Scientist: A phenylalanine stands out at this site on 3-dehydroquinate dehydratase from Paracoccaceae, in a nonpolar patch bordered by charged residues. The starting design is a 76-residue minibinder.

The target sequence is MLGFITCPVRGEADRLIADLAERLLAEGRDVIGMVRADVAPKSDCEMHLRLLPEGDTHTISQDLGRGADACVLDAGALEQVVAQVARALEGASPGTIALFNKFGKQEAAGRGCRDLIAQAISADLTVIVSVPPETRADFDGFTEGFAQQIEPNTDALAAFLDSCAR

The starting binder is MKLTPEQKKRGIRFLMKAFFEMLGPSPEEQEKLRRYFEEHPNALRESFRAFLRRLRPELEKELGKLFDGVRRIRHN

Structure prediction before any mutation:
Amino acid sequence: MLGFITCPVRGEADRLIADLAERLLAEGRDVIGMVRADVAPKSDCEMHLRLLPEGDTHTISQDLGRGADACVLDAGALEQVVAQVARALEGASPGTIALFNKFGKQEAAGRGCRDLIAQAISADLTVIVSVPPETRADFDGFTEGFAQQIEPNTDALAAFLDSCAR
Amino acid sequence: MKLTPEQKKRGIRFLMKAFFEMLGPSPEEQEKLRRYFEEHPNALRESFRAFLRRLRPELEKELGKLFDGVRRIRHN
């Protein structure tokens, strides 16, 4: 089962997914994936991910101030994050929930967590993805209408997970 | 949760799209594989997972068998 949220307000989807992850972990659920780390980014392109369930934080994109507002991807850090989550997904038990923040520009280009989403679905896991408005069309093409839109609020996310658990 | 028949069909198309992007079959191979995986969705999942575990030589051998026997009825 594949659900997604999209929010016009920047940062709202990040908060909702991170709050969901924290609640699920506190309830003792098996959760794998990545959420936005609770760090105020220096610029819009800066990205810090917290891996689940361990909680370790990785910086995968930062503004290095080189010339004209260049945002620099740390490809090695991104590869490490993807590999670590892929290994966790290989060992996932039935009923594991996979959370991905986010399907952004890297994923639209065929990189980042794009393959992880497909991997989790191939393992019959429940998956929730945050999708920014600017990459929504790419996400729709990637998922071929399989994904279900979830209202971006805590109750709707919980209801989606309950419907998947039966 | 039970998926409707349409949702199951979309899920198969999603996984096939993701798998074919990674595997890169020719258009003719892609069509044969599409027909087979639509009838045998478990085979799609097994092939995809095997590919992800970096069992590429074994996977390519098994997919070659599928091209030769696309209309074969699976018996066991």
């Amino acid at each position: 089962m594949l659900g997604f949220i999209t929010c016009p307000v920047r940062g709202e989807a990040d908060r909702l997914i991170a709050d969901l992850a924290e609640r699920l972990l506190a309830e003792g659920r098996d959760v794998i994936g990545m959420v936005r780390a609770d760090v105020a980014p220096k610029s819009d392109c800066e990205m810090h991910l917290r891996l689940l369930p361990e909680g370790d934080t990785h910086t995968i994109s930062q503004d290095l101030g080189r010339g004209a507002d260049a945002c620099v991807l740390d490809a090695g850090a991104l590869e490490q994050v993807v590999a670590q989550v892929a290994r966790a997904l290989e060992g996932a038990s039935p009923g594991t929930i996979a959370l991905f923040n986010k399907f952004g520009k890297q994923e639209a280009a065929g990189r980042g967590c794009r393959d992880l989403i497909a991997q989790a679905i191939s393992a019959d896991l429940t998956v929730i993805v945050s999708v920014p408005p600017e990459t929504r069309a790419d996400f729709d093409g990637f998922t071929e209408g399989f994904a279900q839109q979830i209202e971006p609020n805590t109750d709707a996310l919980a209801a989606f997970l309950d419907s998947c658990a039966r | 949760m039970k998926l409707t028949p349409e949702q199951k069909k979309r899920g198969i198309r999603f996984l096939m799209k993701a798998f074919f992007e990674m595997l890169g079959p020719s258009p003719e191979e892609q069509e044969k594989l599409r027909r087979y995986f639509e009838e045998h969705p478990n085979a799609l999942r097994e092939s995809f997972r095997a590919f992800l575990r970096r069992l590429r030589p074994e996977l390519e051998k098994e997919l070659g068998k599928l091209f030769d026997g696309v209309r074969r009825i699976r018996h066991n």

Colleague: Every structure and effect on binding here comes from computation, not from experiment. Each round is compared with the parent, the best design so far.

Scientist: What does S47D do in the binder's third helix?

Colleague: It ranks worse. S47 makes no lasting contact with the target, and the aspartate variant cannot be placed reliably, so contacts offer no explanation. The starting design remains the parent.

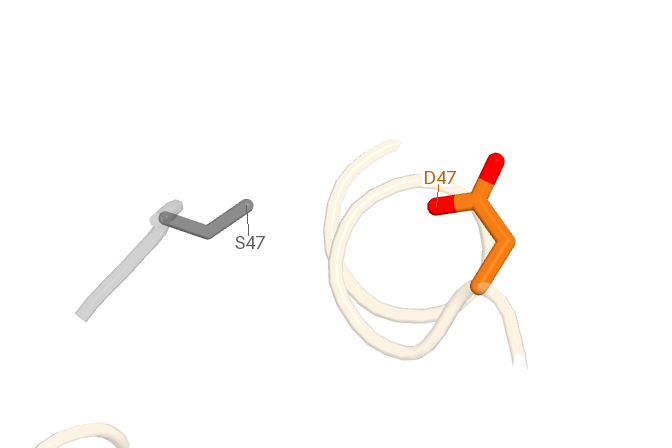
S47D on the parent's pose, old side chain gray and new orange, with no target residue (otherwise blue) near enough to draw. Throughout, dashed lines are the polar contacts of just the one model drawn; the discussion ignores those that don't recur across predictions.

Scientist: And F14H/F48W, in the first and third helices?

Colleague: The pair scores below the parent. Binder F14 lies against target A118, I121, F142, T143 and F146, and binder F48 against A118 and S122. The variant's binding mode is uncertain. Polar histidine may suit that patch poorly, or tryptophan may be too large, but their effects cannot be separated.

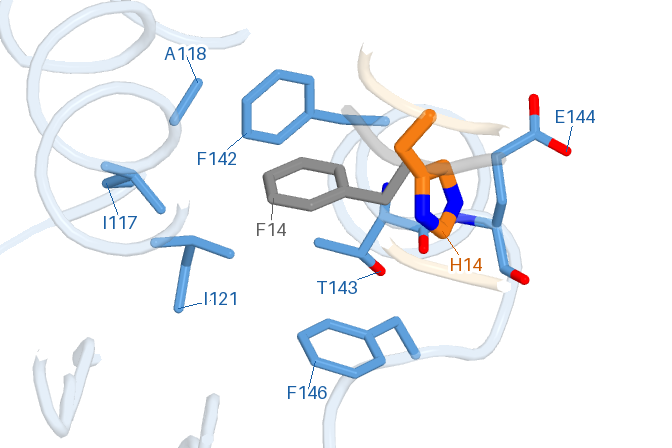
F14H on the parent's pose, with target residues including I121, F142 and F146.

Scientist: What about L44P/S47D, in a loop and the adjoining third helix?

Colleague: It ranks far better and becomes the parent. Neither position holds a target contact before or after. Elsewhere, binder F14 reaches target L2, binder A18 meets F142, and binder K17 trades its contact with F142 for a hydrogen bond to the G141 backbone. Binder R45 loses its hydrogen bonds to the target backbone at I121 and S122.

Since S47D alone is unfavorable, L44P appears to make the difference, at least alongside D47. Proline restricts the backbone and may steady the turn into the helix.

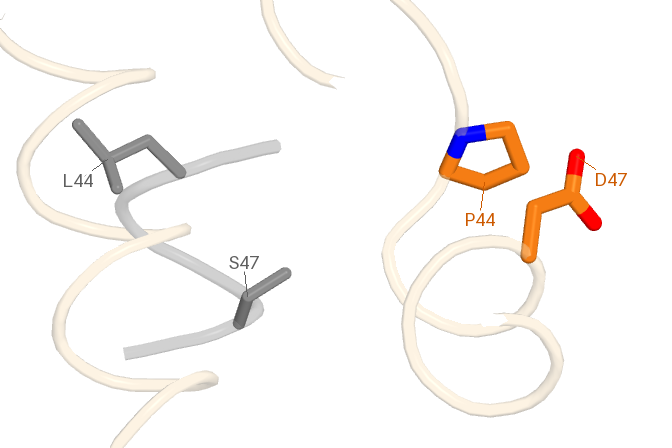
L44P/S47D, with the old binder laid onto the new pose and no target residue close enough to show.

Scientist: How does Q7F fare in the first helix?

Colleague: Predicted affinity decreases sharply. Binder Q7 only grazes target F146 and Q148, and the variant has no dependable placement. A ring might seem a good partner for F146, but this edge may better accommodate a flexible, polar side chain.

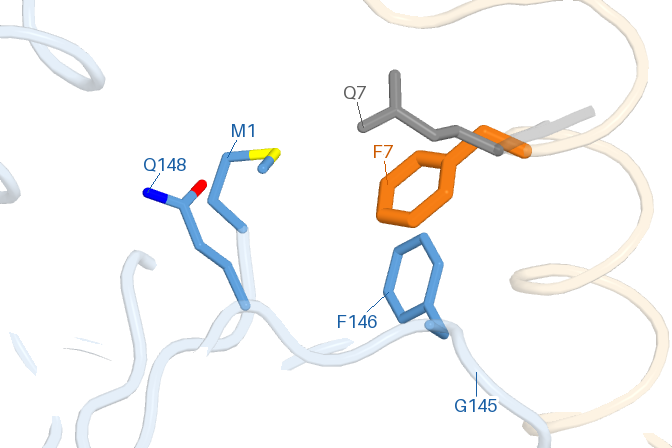
Q7F with target M1, G145, F146 and Q148.

Scientist: What happens with F14M?

Colleague: It scores far below the parent. Methionine keeps the contacts with target L2, F142, T143 and F146 but loses A118 and I121. Being nonpolar is apparently not enough: the broad phenylalanine ring spans two target helices, while the slimmer chain lets go of one.

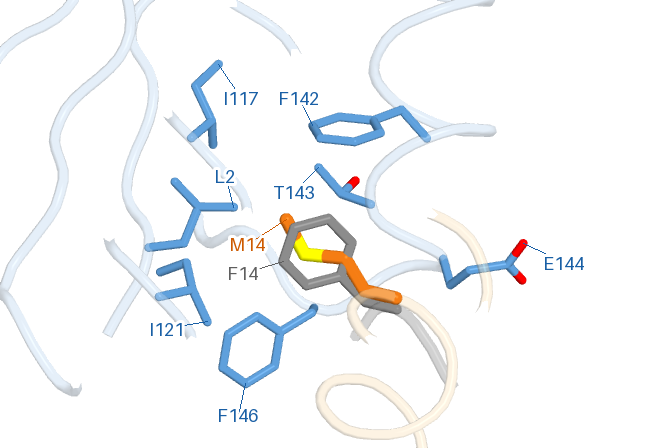
F14M among target residues including L2, I121, F142 and F146.

Scientist: And E21L, farther along the first helix?

Colleague: That is computed to be strongly unfavorable. Binder E21 forms a salt bridge with target R114, whereas leucine rests against the arginine without pairing its charge. Binder F19 also loses touch with target A118 and S122. The missing charge pair is a likely cause.

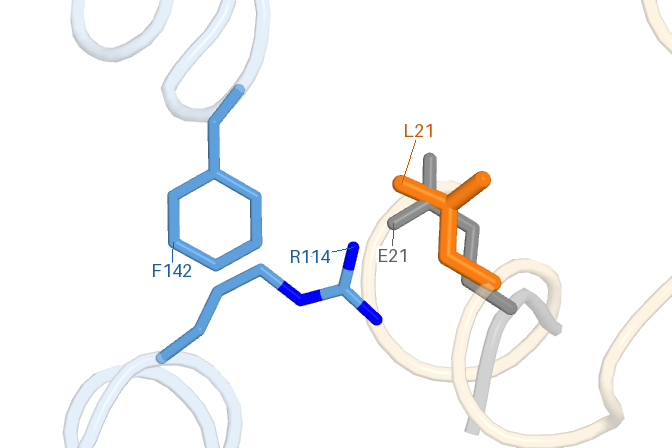
E21L with target R114 and F142.

Scientist: What comes of F19L/R35A, in the first and second helices?

Colleague: This round ranks far worse. Binder F19 covers target A118 and S122, while leucine holds no contact, and position 35 has none in either form. The binder gains contacts with target C164 and E90, among others, but its A18 leaves F142 and its M22 leaves D115. Leucine may lack the ring's reach, though R35A could contribute.

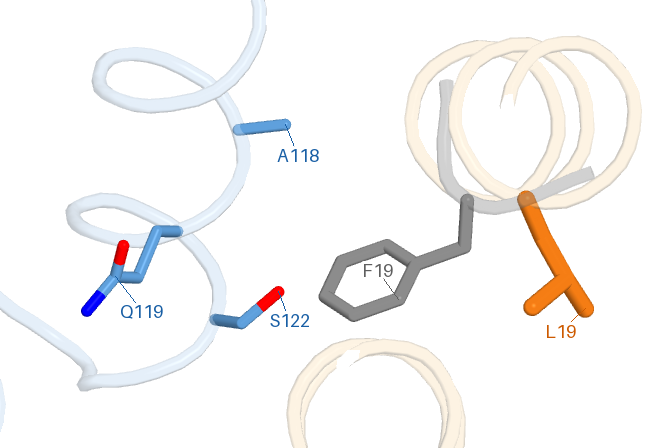
F19L with target A118, Q119 and S122.

Scientist: How about L15M/G69L, in the first and fourth helices?

Colleague: It is predicted to be highly deleterious. Binder L15 sits on target A118, I121 and S122, and methionine gives up A118. Binder G69 just brushes S122, whereas leucine leans on I121 and S122. Binder R72 gains a salt bridge to target D124, but binder F14 and F19 lose A118, and A18 loses F142. Added bulk may be levering the first helix away, although neither substitution is tested alone.

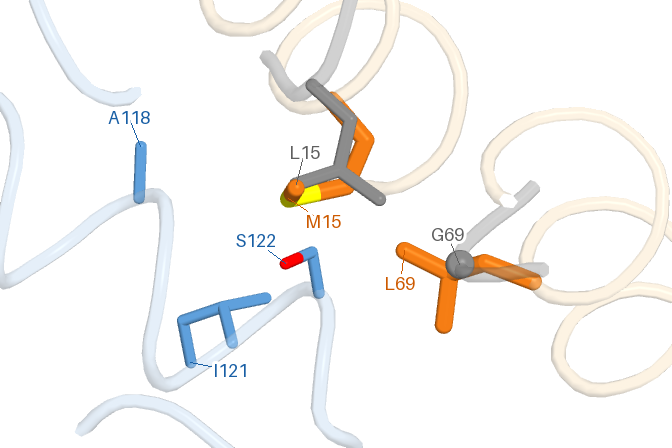
L15M/G69L with target A118, I121 and S122.

Scientist: And K2E/F19Y, in the opening loop and first helix?

Colleague: Predicted affinity decreases greatly. Binder position 2 has no stable contact with either charge. Tyrosine loses the hold F19 has on target A118 and S122, and binder A18 comes off F142. The added hydroxyl may be hard to accommodate, but the charge reversal could also matter.

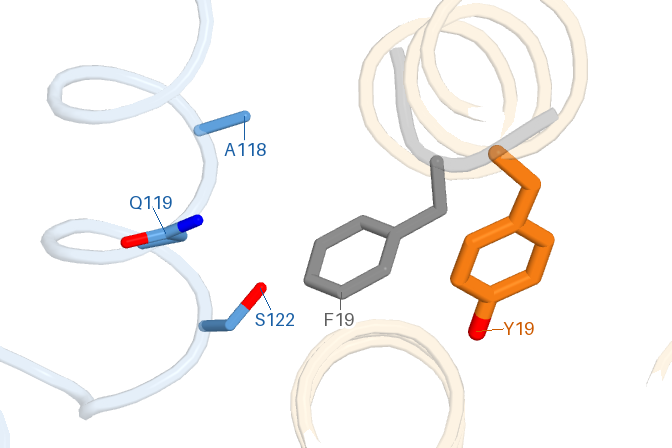
F19Y with target A118, Q119 and S122.

Scientist: What does A18R do in the first helix?

Colleague: It ranks much worse. The methyl group of binder A18 fits against target F142, and with arginine no reliable complex emerges. A long, positive side chain plausibly lacks room here, and nearby target R114 may repel it.

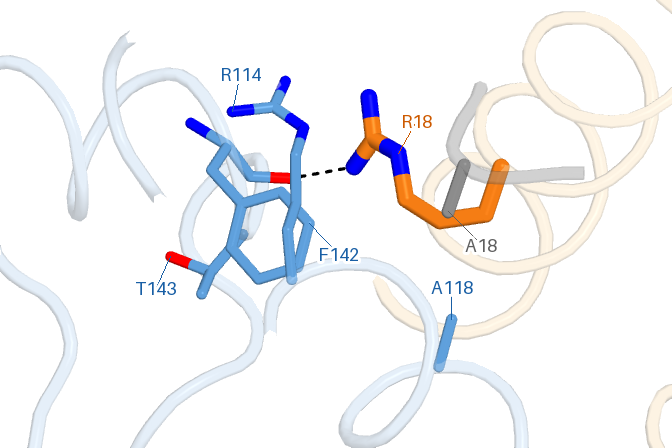
A18R with target R114, A118, F142 and T143.

Scientist: What about E21I/I73F, in the first and fourth helices?

Colleague: Together they score well below the parent. Isoleucine at 21 touches target R114, D115, A118 and F142 but forfeits the salt bridge. Phenylalanine at 73 settles on target F146, which I73 only skims. Other contacts shift both ways, with binder F14 losing A118 and L15 losing I121. As with E21L, nonpolar contact seems a poor replacement for the charge pair, though I73F may share the blame.

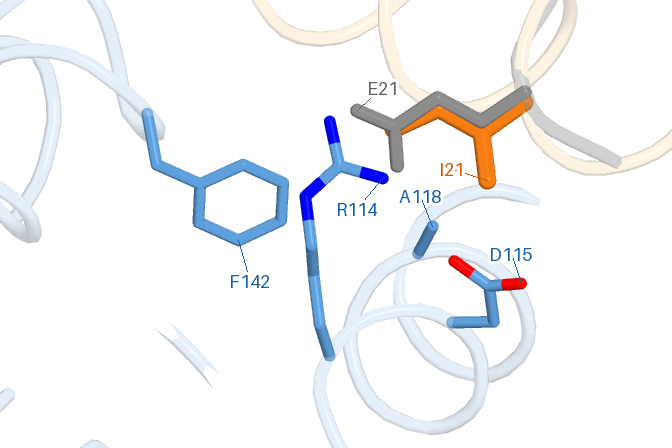
E21I with target R114, D115, A118 and F142, the old binder laid onto the new pose.

Scientist: And L15Y/K17R, both in the first helix?

Colleague: The combination is computed to be very unfavorable. In the parent, L15 nestles against target A118, I121 and S122, while K17 pairs with target E144 and hydrogen-bonds to the G141 backbone. The variant's placement is too uncertain to assign contacts. Arginine keeps the charge, so size or shape at either position is the likelier problem.

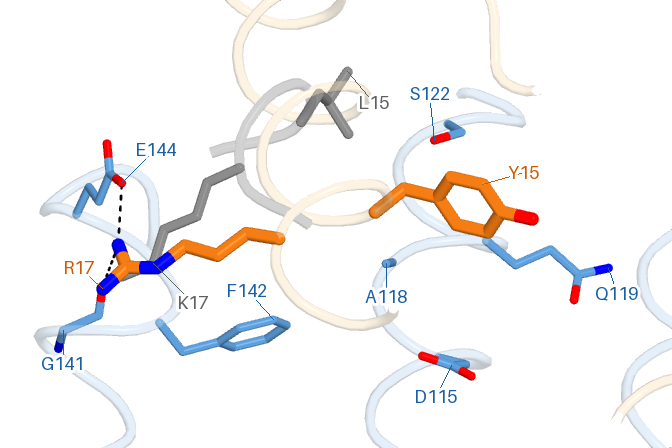
L15Y/K17R with target residues including A118, S122, G141 and E144.

Scientist: How does F14W fare?

Colleague: It ranks far worse, and no trustworthy arrangement replaces the fit of F14 among target I121, F142, F146 and their neighbors. Tryptophan may be too bulky. With methionine also losing, and histidine losing as part of a pair, this patch seems to prefer phenylalanine's size and shape.

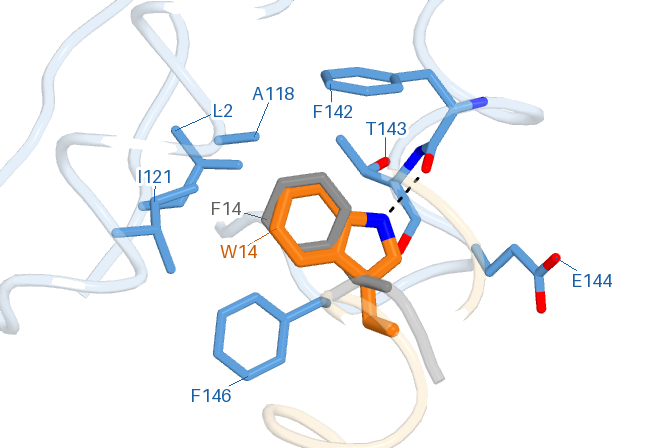
F14W amid target residues including L2, A118, I121, F142 and F146.

Scientist: What happens with A18M/R72Y, in the first and fourth helices?

Colleague: It is predicted to be strongly deleterious. Methionine extends beyond target F142 to R114, D115 and A118. Binder R72 touches target D124 and hydrogen-bonds to the S122 backbone, whereas tyrosine lies along S122, A123 and D124 without that bond. Meanwhile, binder F14 loses target L2 and F146, and binder F19 loses A118. This fits a need for a small residue at 18, but R72Y could also be responsible.

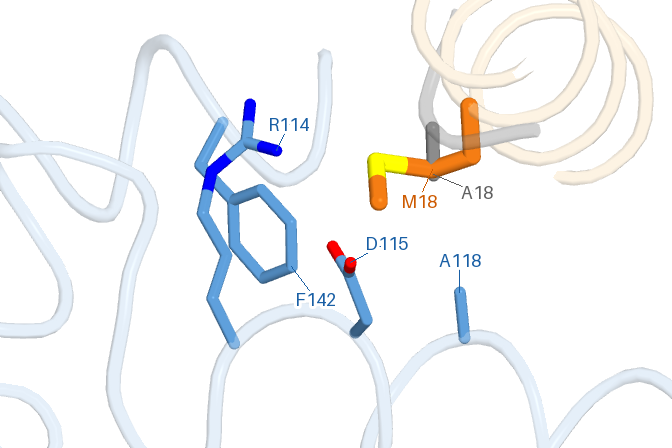
A18M with target R114, D115, A118 and F142.

Scientist: And T4S, in the opening loop?

Colleague: Predicted affinity increases, and T4S joins L44P/S47D in the parent. Neither threonine nor serine steadily engages the target, so contacts do not explain the gain. Serine might cap the start of the first helix more comfortably.

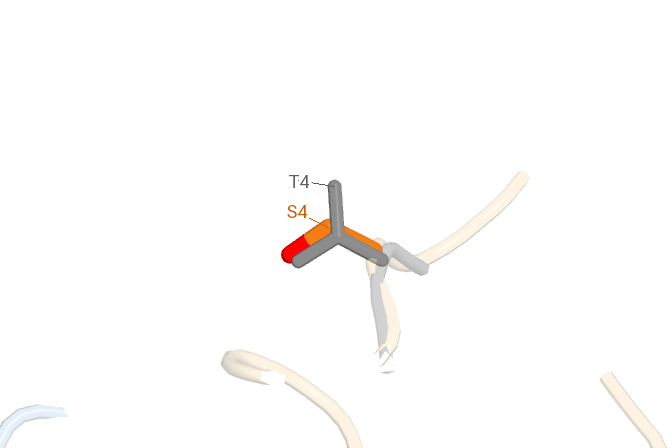
T4S, with no target residue near enough to draw.

Scientist: What does F19Y do by itself on this parent?

Colleague: It scores far below the parent. Tyrosine keeps the ring's contacts with target A118 and S122 and adds a hydrogen bond to S122, but binder R13 loses its salt bridge with target E144. The new bond may not repay that loss or the cost of stripping water from the hydroxyl.

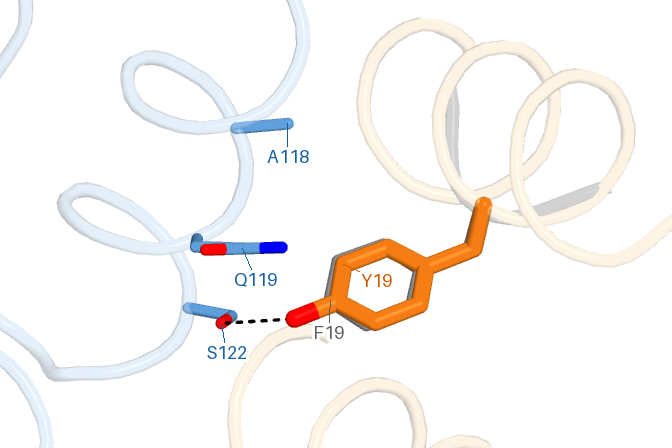
F19Y beside target A118, Q119 and S122.

Scientist: And F19Y/P25L, which includes the loop after the first helix?

Colleague: That ranks better and is carried forward. Y19 again keeps target A118 and S122 and hydrogen-bonds to S122, and now it also reaches Q119. Binder position 25 has no lasting contact either way. Since F19Y alone is unfavorable, P25L makes the difference in this setting, perhaps by freeing the loop so the helix can seat the tyrosine. Whether tyrosine itself helps is unknown, because P25L is never tested alone.

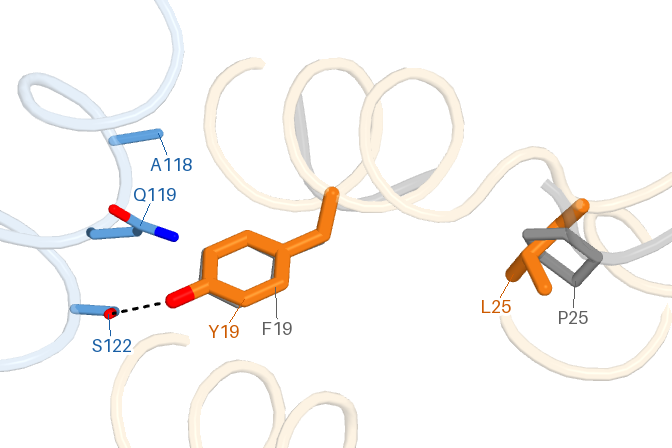
F19Y/P25L with target A118, Q119 and S122.

Scientist: Which design is best overall?

Colleague: The one carrying T4S/F19Y/P25L/L44P/S47D. It ranks far better than the start, and its interface is predicted with confidence.

Its sequence is MKLSPEQKKRGIRFLMKAYFEMLGLSPEEQEKLRRYFEEHPNAPREDFRAFLRRLRPELEKELGKLFDGVRRIRHN

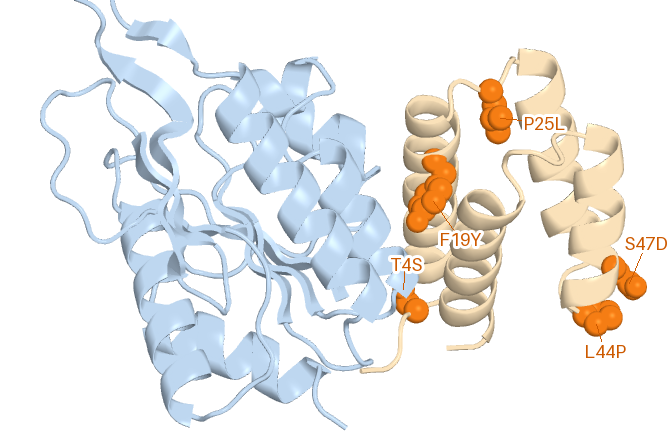
The final complex, target pale blue and binder pale orange, with side chains that differ from the start as orange spheres.

Scientist: So what does this target want from a binder?

Colleague: The predictions favor a helix fitted closely across target A118, I121, F142 and F146. On the binder, that means phenylalanine at 14, a small residue at 18 and, judging from paired substitutions, leucine at 15 and an aromatic ring at 19. Tyrosine there is favorable only alongside P25L.

Around that core they favor complementary charges, most clearly binder E21 against target R114. The final model also pairs binder R13 and K17 with target E144, binder R72 with D124, and binder K65 with E90.

They argue against enlarging the core side chains or trading a salt bridge for nonpolar contact. Every predicted gain includes a loop substitution with no steady target contact of its own, which suggests preserving the binding face while adjusting the loops that position it.